# Tuning a helical minibinder against a winged helix-turn-helix regulator

The site on this Clostridiaceae winged helix-turn-helix transcriptional regulator poses a problem of mixed chemistry. It runs mostly along one helix, whose surface passes from acidic residues through a small nonpolar patch to basic and amide side chains. A 63-residue minibinder has to meet all of these with a pair of helices.

Target sequence: MEKSELVGLISVVHRKTQIYLNQELKKYGLNSAEFVYLIHIRDNEPSELKSLGAHLRMDDAQTTRVIKSLEEKGLATKLRNQKDRRAYDVSLTDYGRDLKPKIIKDLNCWVDLITKGVKPDEMNQFLGILRKTAKKAVELTEGK

Starting binder sequence: SSVEEFKEMLEDHKRDLKKAKKEYEEEIKNGEDGEYFKKMLKQFKSDFKMLKFIYKRMKARNS

Backbone model:
Amino acid sequence: MEKSELVGLISVVHRKTQIYLNQELKKYGLNSAEFVYLIHIRDNEPSELKSLGAHLRMDDAQTTRVIKSLEEKGLATKLRNQKDRRAYDVSLTDYGRDLKPKIIKDLNCWVDLITKGVKPDEMNQFLGILRKTAKKAVELTEGK
Amino acid sequence: SSVEEFKEMLEDHKRDLKKAKKEYEEEIKNGEDGEYFKKMLKQFKSDFKMLKFIYKRMKARNS
């Protein structure tokens, strides 16, 4: 068994997911990077801009560009933090809050399609293994 | 076999590279900065190189 196949298969699923979301998100005027940021902005309270980018493992320049694009599209607002004027907060607009569940439905549809025929117990076991692997990968790359 | 399935994934990746290039060119033609699709194309090219390496290792184990 070639263990590096794991990395290859993860790469394929991720690439195809990006392609699918880019195609589906065109009807909302979004790309998959904008989608990822949009779904991670908190629904009912501000998200700190730097924390959002760090959580998504994106550099500051990309985070700034994507949030600006979401603001221009009326999906989010960026305001200076009242307690630390060097920091920024991001909040969803009403339109952004209304759009998120529609986009999540598109993602869930994709997941259903690519896991069609996988039995529920097999899916639960796979997710458990993948969750452990992902957690370890985060620890090894974000450790002190 | 898993080797043949992975080879098919490589051929599919070539098709995705062509589509990603067209998407980038369309963004530029439409007056967009194209930065997102440029980064996506660079990612896909890098991933293709990694997948080719993995395929060669899988093929060598079945020789």

All structures and effects described here come from computation, and none has been measured at the bench. Substitutions are always in the binder, and each mutant is built on and compared with the best design so far, called the reference.

1. Y36W+F44W ranks higher than the starting design and becomes the reference. Both positions lie on the binder's second helix. Y36 hydrogen-bonds to target N22 and S32, whereas W36 keeps the S32 bond and lies against Q18 and N22. W44 covers target R15 and I19 as the phenylalanine does, and its indole NH adds a hydrogen bond to Q18. Binder D47 loses its bond to target S11. Broad rings that also donate hydrogen bonds plausibly suit this partly polar surface, though neither substitution can be credited alone.

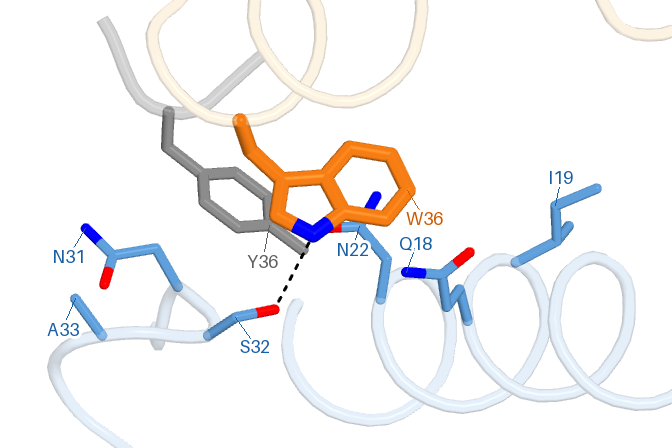
Y36W near target Q18, N22 and S32, with the old side chain in gray, the new one in orange and target residues in blue. Throughout, dashed lines are the polar contacts of just the one model drawn; the description keeps to bonds found in a majority of the models.

2. With F6Y+D16E, the modelled interaction gets much weaker. On the first helix, F6 rests on target G8, where the lack of a side chain lets a ring approach closely, but Y6 only grazes G8 and L9. E16 retains the aspartate's salt bridges to target R15 and K16 and its contact with I19. A poorly accommodated hydroxyl or the longer acid could be responsible, but the contact changes are modest for so large a drop.

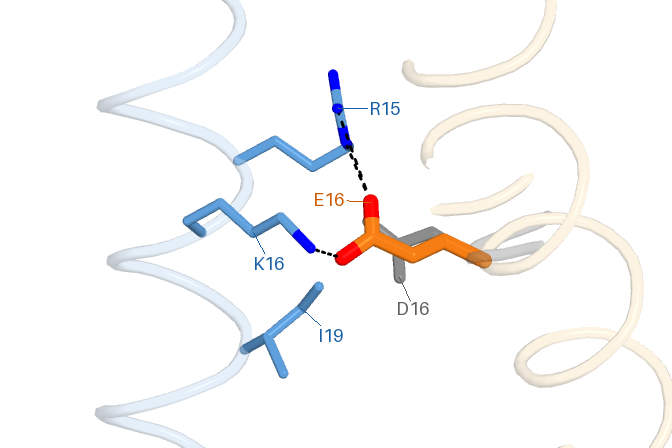
D16E beside target R15, K16 and I19.

3. H13Q+W44R+R57L+M58R scores far below the reference. The mutant cannot be placed reliably on the target, so only the old contacts offer clues. Binder H13 and W44 both touch target R15, and an arginine at 44 would bring like charges together. Leucine at 57 would also forfeit the salt bridge to target E2.

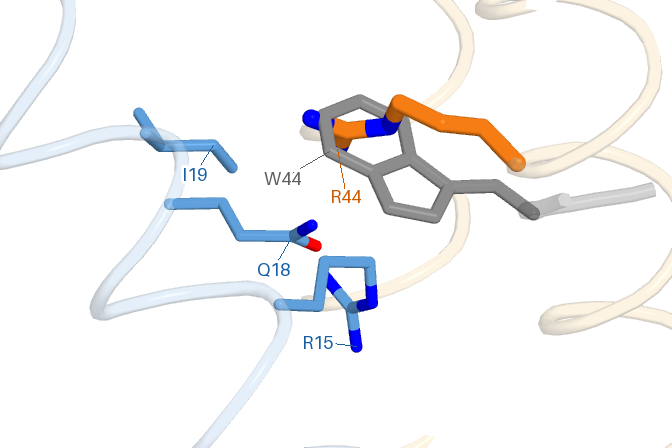
W44R laid onto the reference pose, with target R15, Q18 and I19.

4. M9Y+M40Q ranks about level with the reference, which stays in place. Tyrosine at binder position 9 covers target L9 and V12 just as methionine does, suggesting that this nonpolar patch accepts a ring. On the second helix, M40 leans on target Q18, while Q40 only brushes Q18, N22 and S32. The substitutions may each be neutral, or they may cancel.

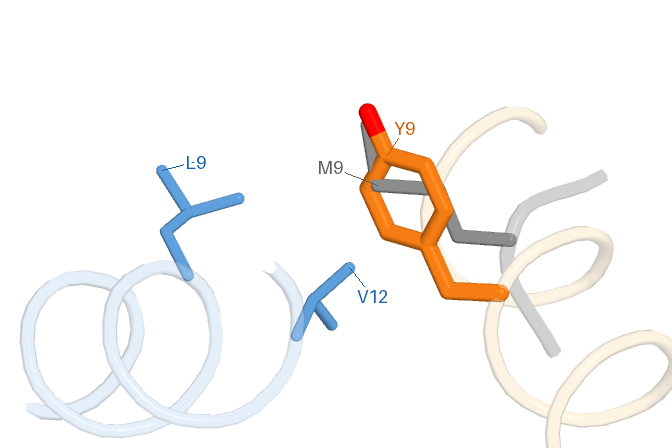
M9Y beside target L9 and V12.

5. For M9I+F37T+Q43N+M50I, the modelled interface deteriorates sharply. I9 reaches target V12 but no longer L9, N43 loses the glutamine's hydrogen bond to target Q18, and I50 scarcely meets target V7. T37 gives up the phenylalanine's faint contacts with target N22 and K26. Binder L51 and I54 settle onto target V7, but W36 loses its bond to target S32. Every new side chain has less reach, which probably loosens the fit overall.

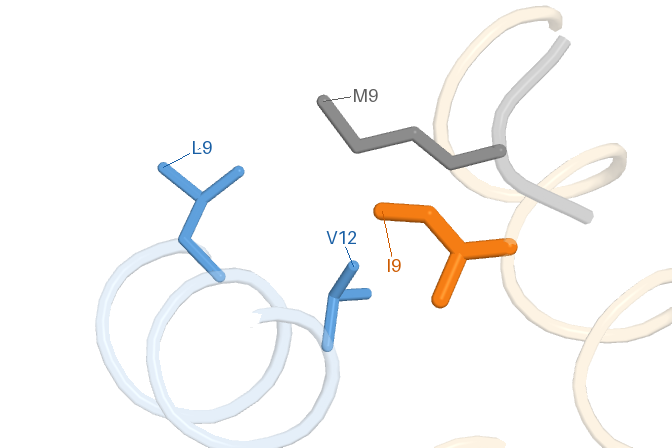
M9I beside target L9 and V12.

6. F6Y+D16Y+D47F+I54L ranks far lower, and no dependable binding geometry emerges. Tyrosine cannot replace the charge that D16 offers target R15 and K16, and F47 would put a bulky nonpolar ring near target S11. Either could hurt, as could disturbing F6 and I54, which sit on target G8 and S4 respectively.

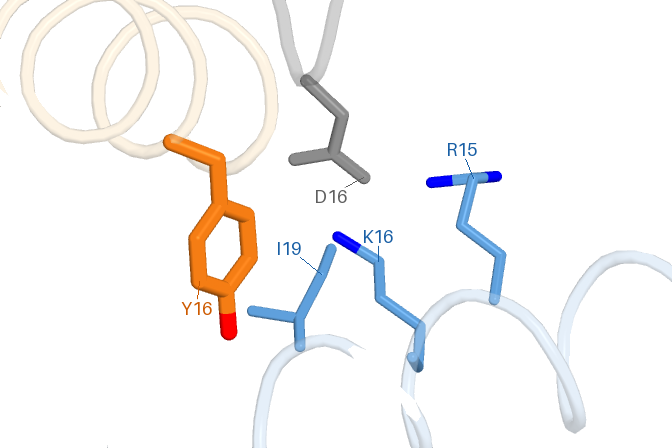
D16Y superposed on the reference pose, with target R15, K16 and I19.

7. K39F+R57L+M58F+R61L makes the modelled interaction much weaker and leaves the binder's placement uncertain. In the reference, K39 has no lasting partner, but R57, M58 and R61 gather around target E2, with R57 forming a salt bridge and R61 bonding to the backbone of target M1. Purely hydrophobic replacements would presumably leave this acidic end of the target without polar partners.

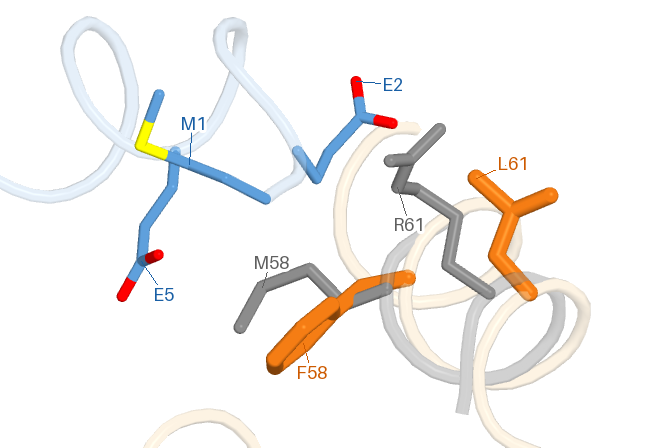
R61L and M58F laid onto the reference pose, with target M1, E2 and E5.

8. S2A+D16E+L51H+I54M scores far below the reference, again without a trustworthy model of the complex. Binder S2 only skims target E5, whereas L51 and I54 fit against the small target residues G8 and S4. A polar histidine may sit badly in that close packing. D16E also recurs, though its share cannot be separated out.

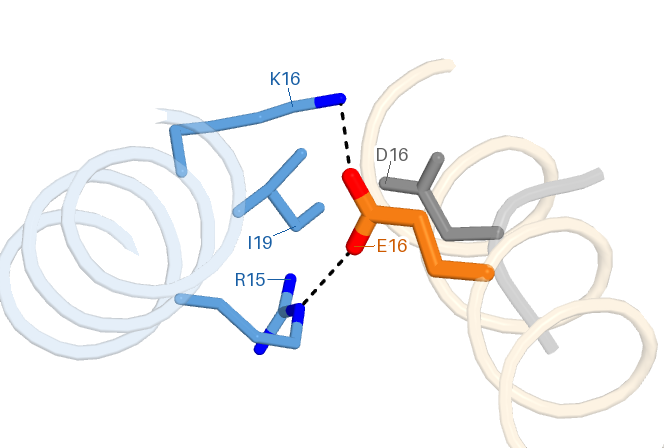
D16E with target R15, K16 and I19.

9. R57K+R61K leaves the modelled interaction about as strong as before and is not carried forward. Both lysines, near the end of the second helix, form salt bridges with target E2, while the arginines' packing and the bond to the target M1 backbone disappear. Positive charge therefore seems to matter more here than the particular shape of arginine.

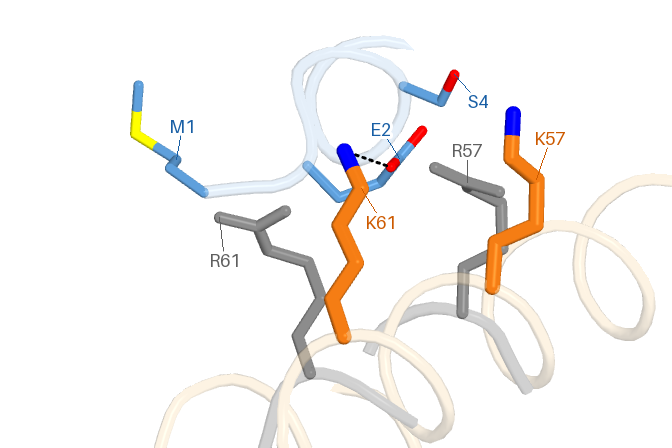
R61K and R57K near target M1, E2 and S4.

10. With S2M+D12A+F37L+D47E, the modelled interface deteriorates greatly. Binder D12 pairs with target R15 and K16, and alanine keeps only a glancing contact with K16. Positions 2 and 37 are marginal to the interface before and after, and E47 gains a hydrogen bond to target S11. The missing carboxylate at 12 is thus the likeliest cause, although it is not tested alone.

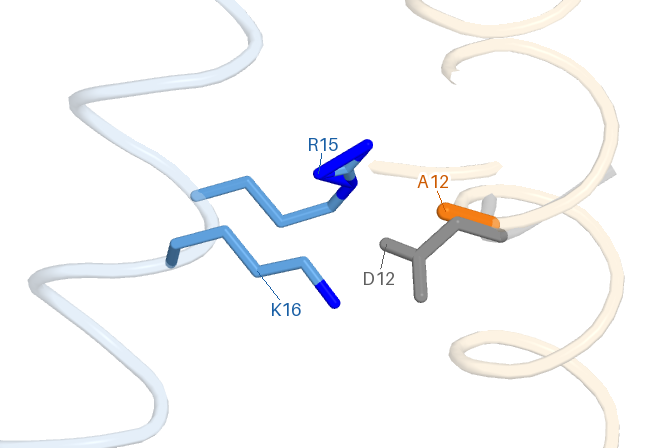
D12A beside target R15 and K16.

11. D16E+R61H ranks far lower than the reference. E16 holds on to target K16 and I19 but loses the salt bridge to R15. H61 preserves the bond to the target M1 backbone and gives up contact with E2. Every mutant carrying D16E has now fallen steeply, even with the R15 bridge intact, which suggests that the shorter, less flexible aspartate fits better.

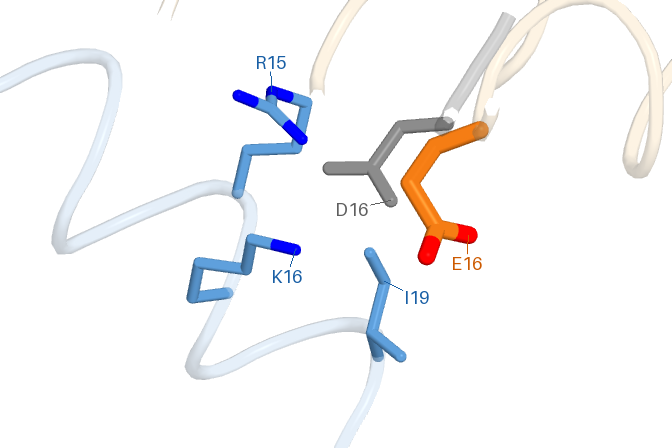
D16E next to target R15, K16 and I19.

12. M9Y+H13T+L41I+F48A improves the modelled interface and becomes the reference, with W36 and W44 retained. Y9 takes over the methionine's contacts with target L9 and V12, and T13, like histidine, touches and hydrogen-bonds to target R15. Positions 41 and 48 have no persistent target contact in either form. The contacts do not explain the gain, which might come from a subtle change in how the binder's helices sit together.

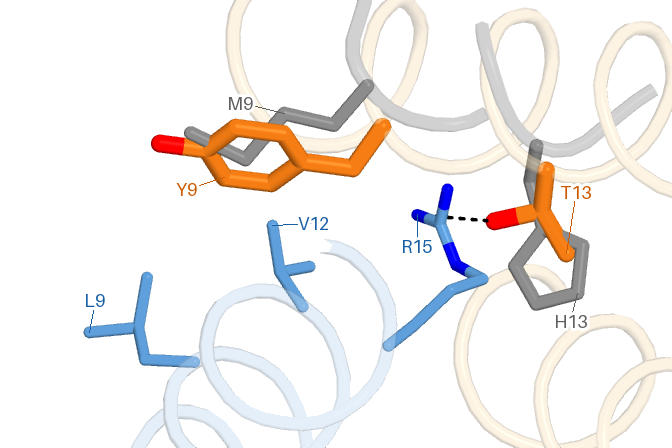
M9Y and H13T with target L9, V12 and R15.

13. G34A+M40Q scores below the new reference. Position 34, in the binder's loop, has no regular target contact either way, while Q40 trades the methionine's packing against target Q18 for a light touch. Binder W36 shifts from target Q18 and N22 to target A33 and M58, and binder D33 gains a salt bridge to target R65. Since M40Q is tolerated in mutant 4, losing the flexible glycine may be the problem, although the backgrounds differ.

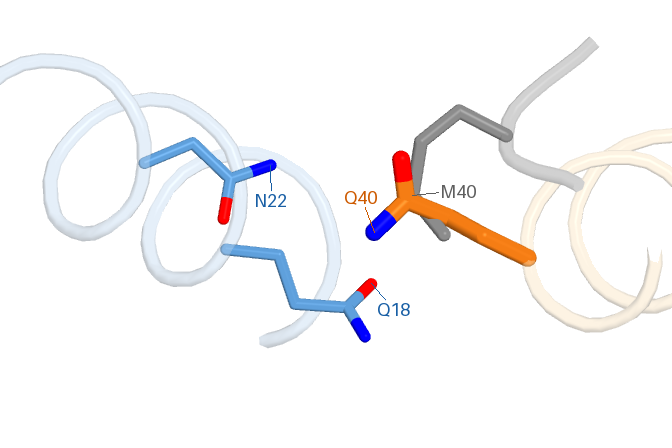
M40Q beside target Q18 and N22.

14. Y9L+T13H+E27M+W36Y scores on a par with the reference and is not adopted. Leucine keeps target V12 but loses target L9, histidine preserves the bond to target R15, and position 27 stays out of the interface. Y36 leaves target Q18 and N22 to lie against target S32, A33, V36 and M58. Binder Q43 loses its bond to target Q18, perhaps offset by new links from D33 to target R65 and from D47 to target S11.

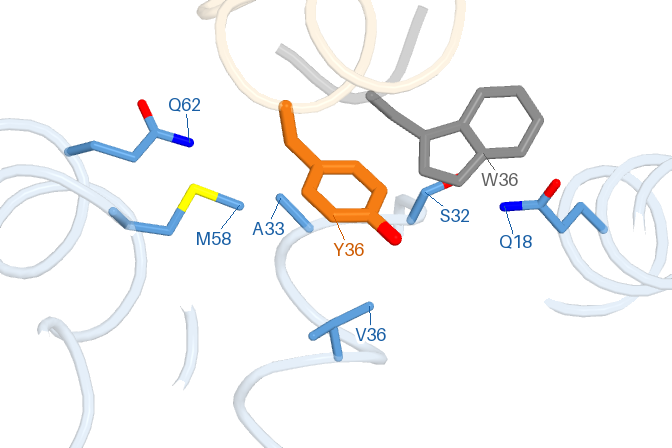
W36Y with the old binder laid onto the new pose, among target Q18, S32, A33, V36 and M58.

15. F6W+T13N leaves the ranking essentially unchanged, so the reference stands. W6 covers target E5, G8 and L9, as F6 now does, and adds a hydrogen bond to E5. N13 still touches target R15 but no longer bonds to it, and binder R61 loses its bond to the target M1 backbone. These gains and losses may roughly balance.

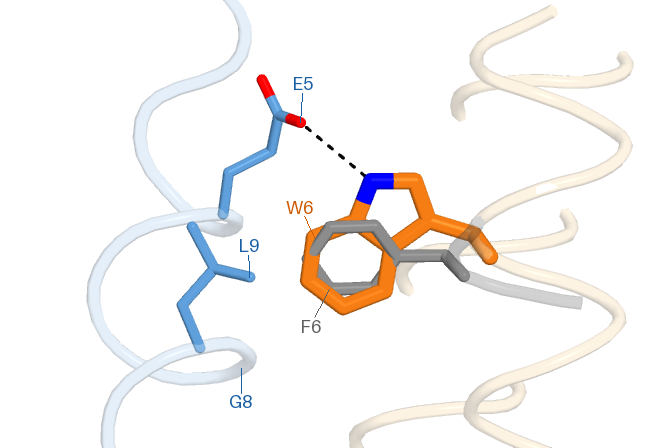
F6W beside target E5, G8 and L9.

16. With Y9H+D12Q+D16L+D47E, the modelled interaction gets far weaker, and no convincing arrangement of the complex is found. Glutamine and leucine remove the charges that pair with target R15 and K16, while histidine brings a more polar ring to target L9 and V12. Lost charge complementarity is the most plausible reading, in keeping with mutants 6 and 10.

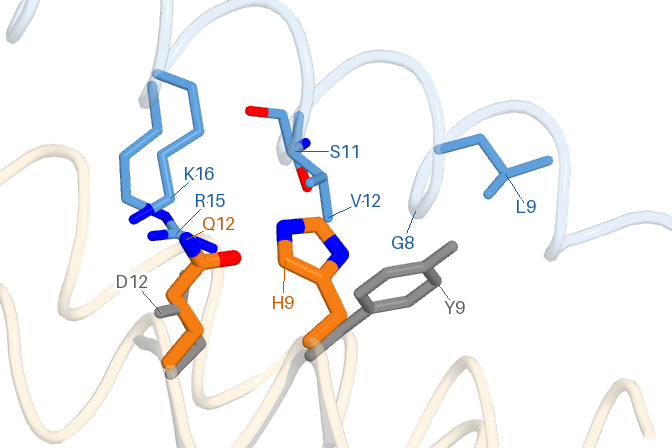
Y9H and D12Q superposed on the reference pose, with target L9, V12, R15 and K16.

17. W36V+F37L ranks about the same as the reference and is set aside. Valine lacks the tryptophan's packing against target Q18 and N22 and its bond to S32, merely brushing N31, S32 and A33. L37 loses a faint contact with target N22, while binder D47 settles against target S11. That so much contact is dispensable suggests that position 36 contributes little in this background.

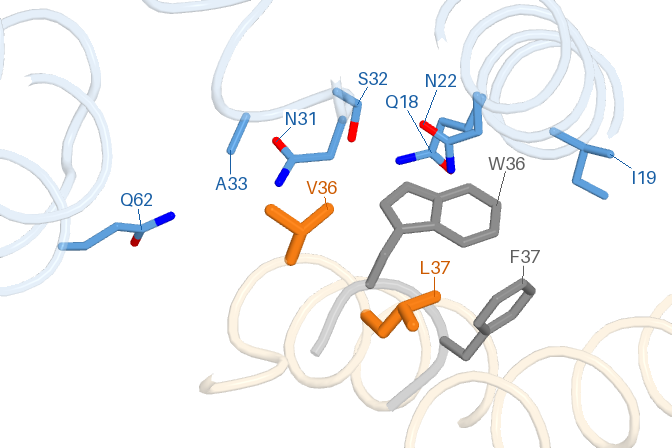
W36V and F37L near target Q18, N22, N31, S32 and A33.

18. Y9I+W36Y scores below the reference. I9 touches target V12 but not L9, and binder M58 loses contact with target E5. Y36 lies against target N22 and S32, with its hydrogen bond now going to the Q18 backbone. Mutant 14 tolerates both Y36 and a leucine that also misses target L9, so isoleucine's branching near the backbone, less favorable in a helix, is a reasonable suspect. That would also fit mutant 5, but neither case isolates it.

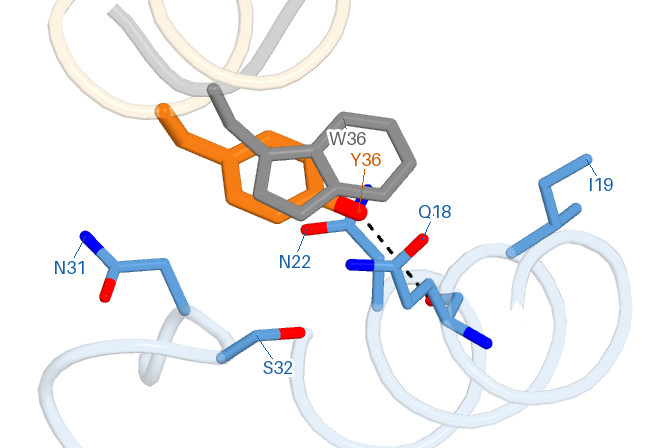
W36Y near target Q18, N22 and S32.

The best design is mutant 12, which carries M9Y+H13T+Y36W+L41I+F44W+F48A relative to the starting binder and ranks far higher than it.

Final binder sequence: SSVEEFKEYLEDTKRDLKKAKKEYEEEIKNGEDGEWFKKMIKQWKSDAKMLKFIYKRMKARNS

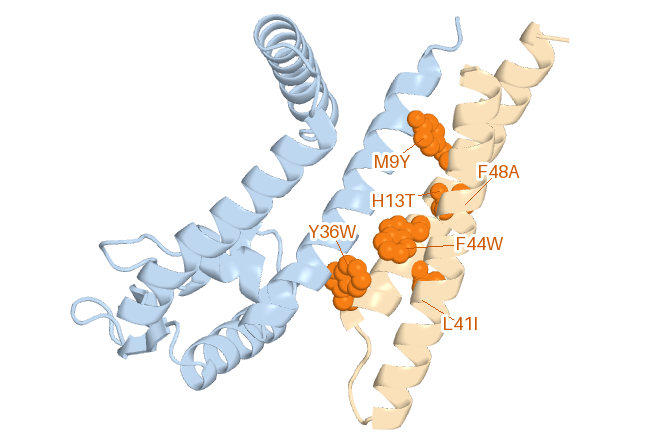
The whole final complex, with the target in pale blue, the binder in pale orange and side chains that differ from the start as orange spheres.

The predictions favor a binder that matches the target helix zone by zone. The most consistent preference is for aspartates at binder positions 12 and 16, facing target R15 and K16. Every mutant that alters either ranks far lower, even with glutamate at 16, although other substitutions are always present. Beside them, threonine or histidine at 13 hydrogen-bonds to target R15, W44 spans target R15, Q18 and I19, and M40 and Q43 also meet target Q18.

Over the target's nonpolar patch, from V7 to V12, the predictions favor hydrophobic side chains with enough reach: phenylalanine or tryptophan at binder position 6, tyrosine or methionine at 9, and M50 and L51, with I54 nearby on target S4. Near target E2 they favor positive charge at 57 and 61, from either arginine or lysine. Position 36 is comparatively permissive. Judging from combined substitutions, the changes to avoid are neutralizing the aspartate pair, lengthening D16, placing a positive charge against target R15, stripping the basic residues from the binder's tail, and introducing tyrosine at 6, isoleucine at 9 or histidine at 51.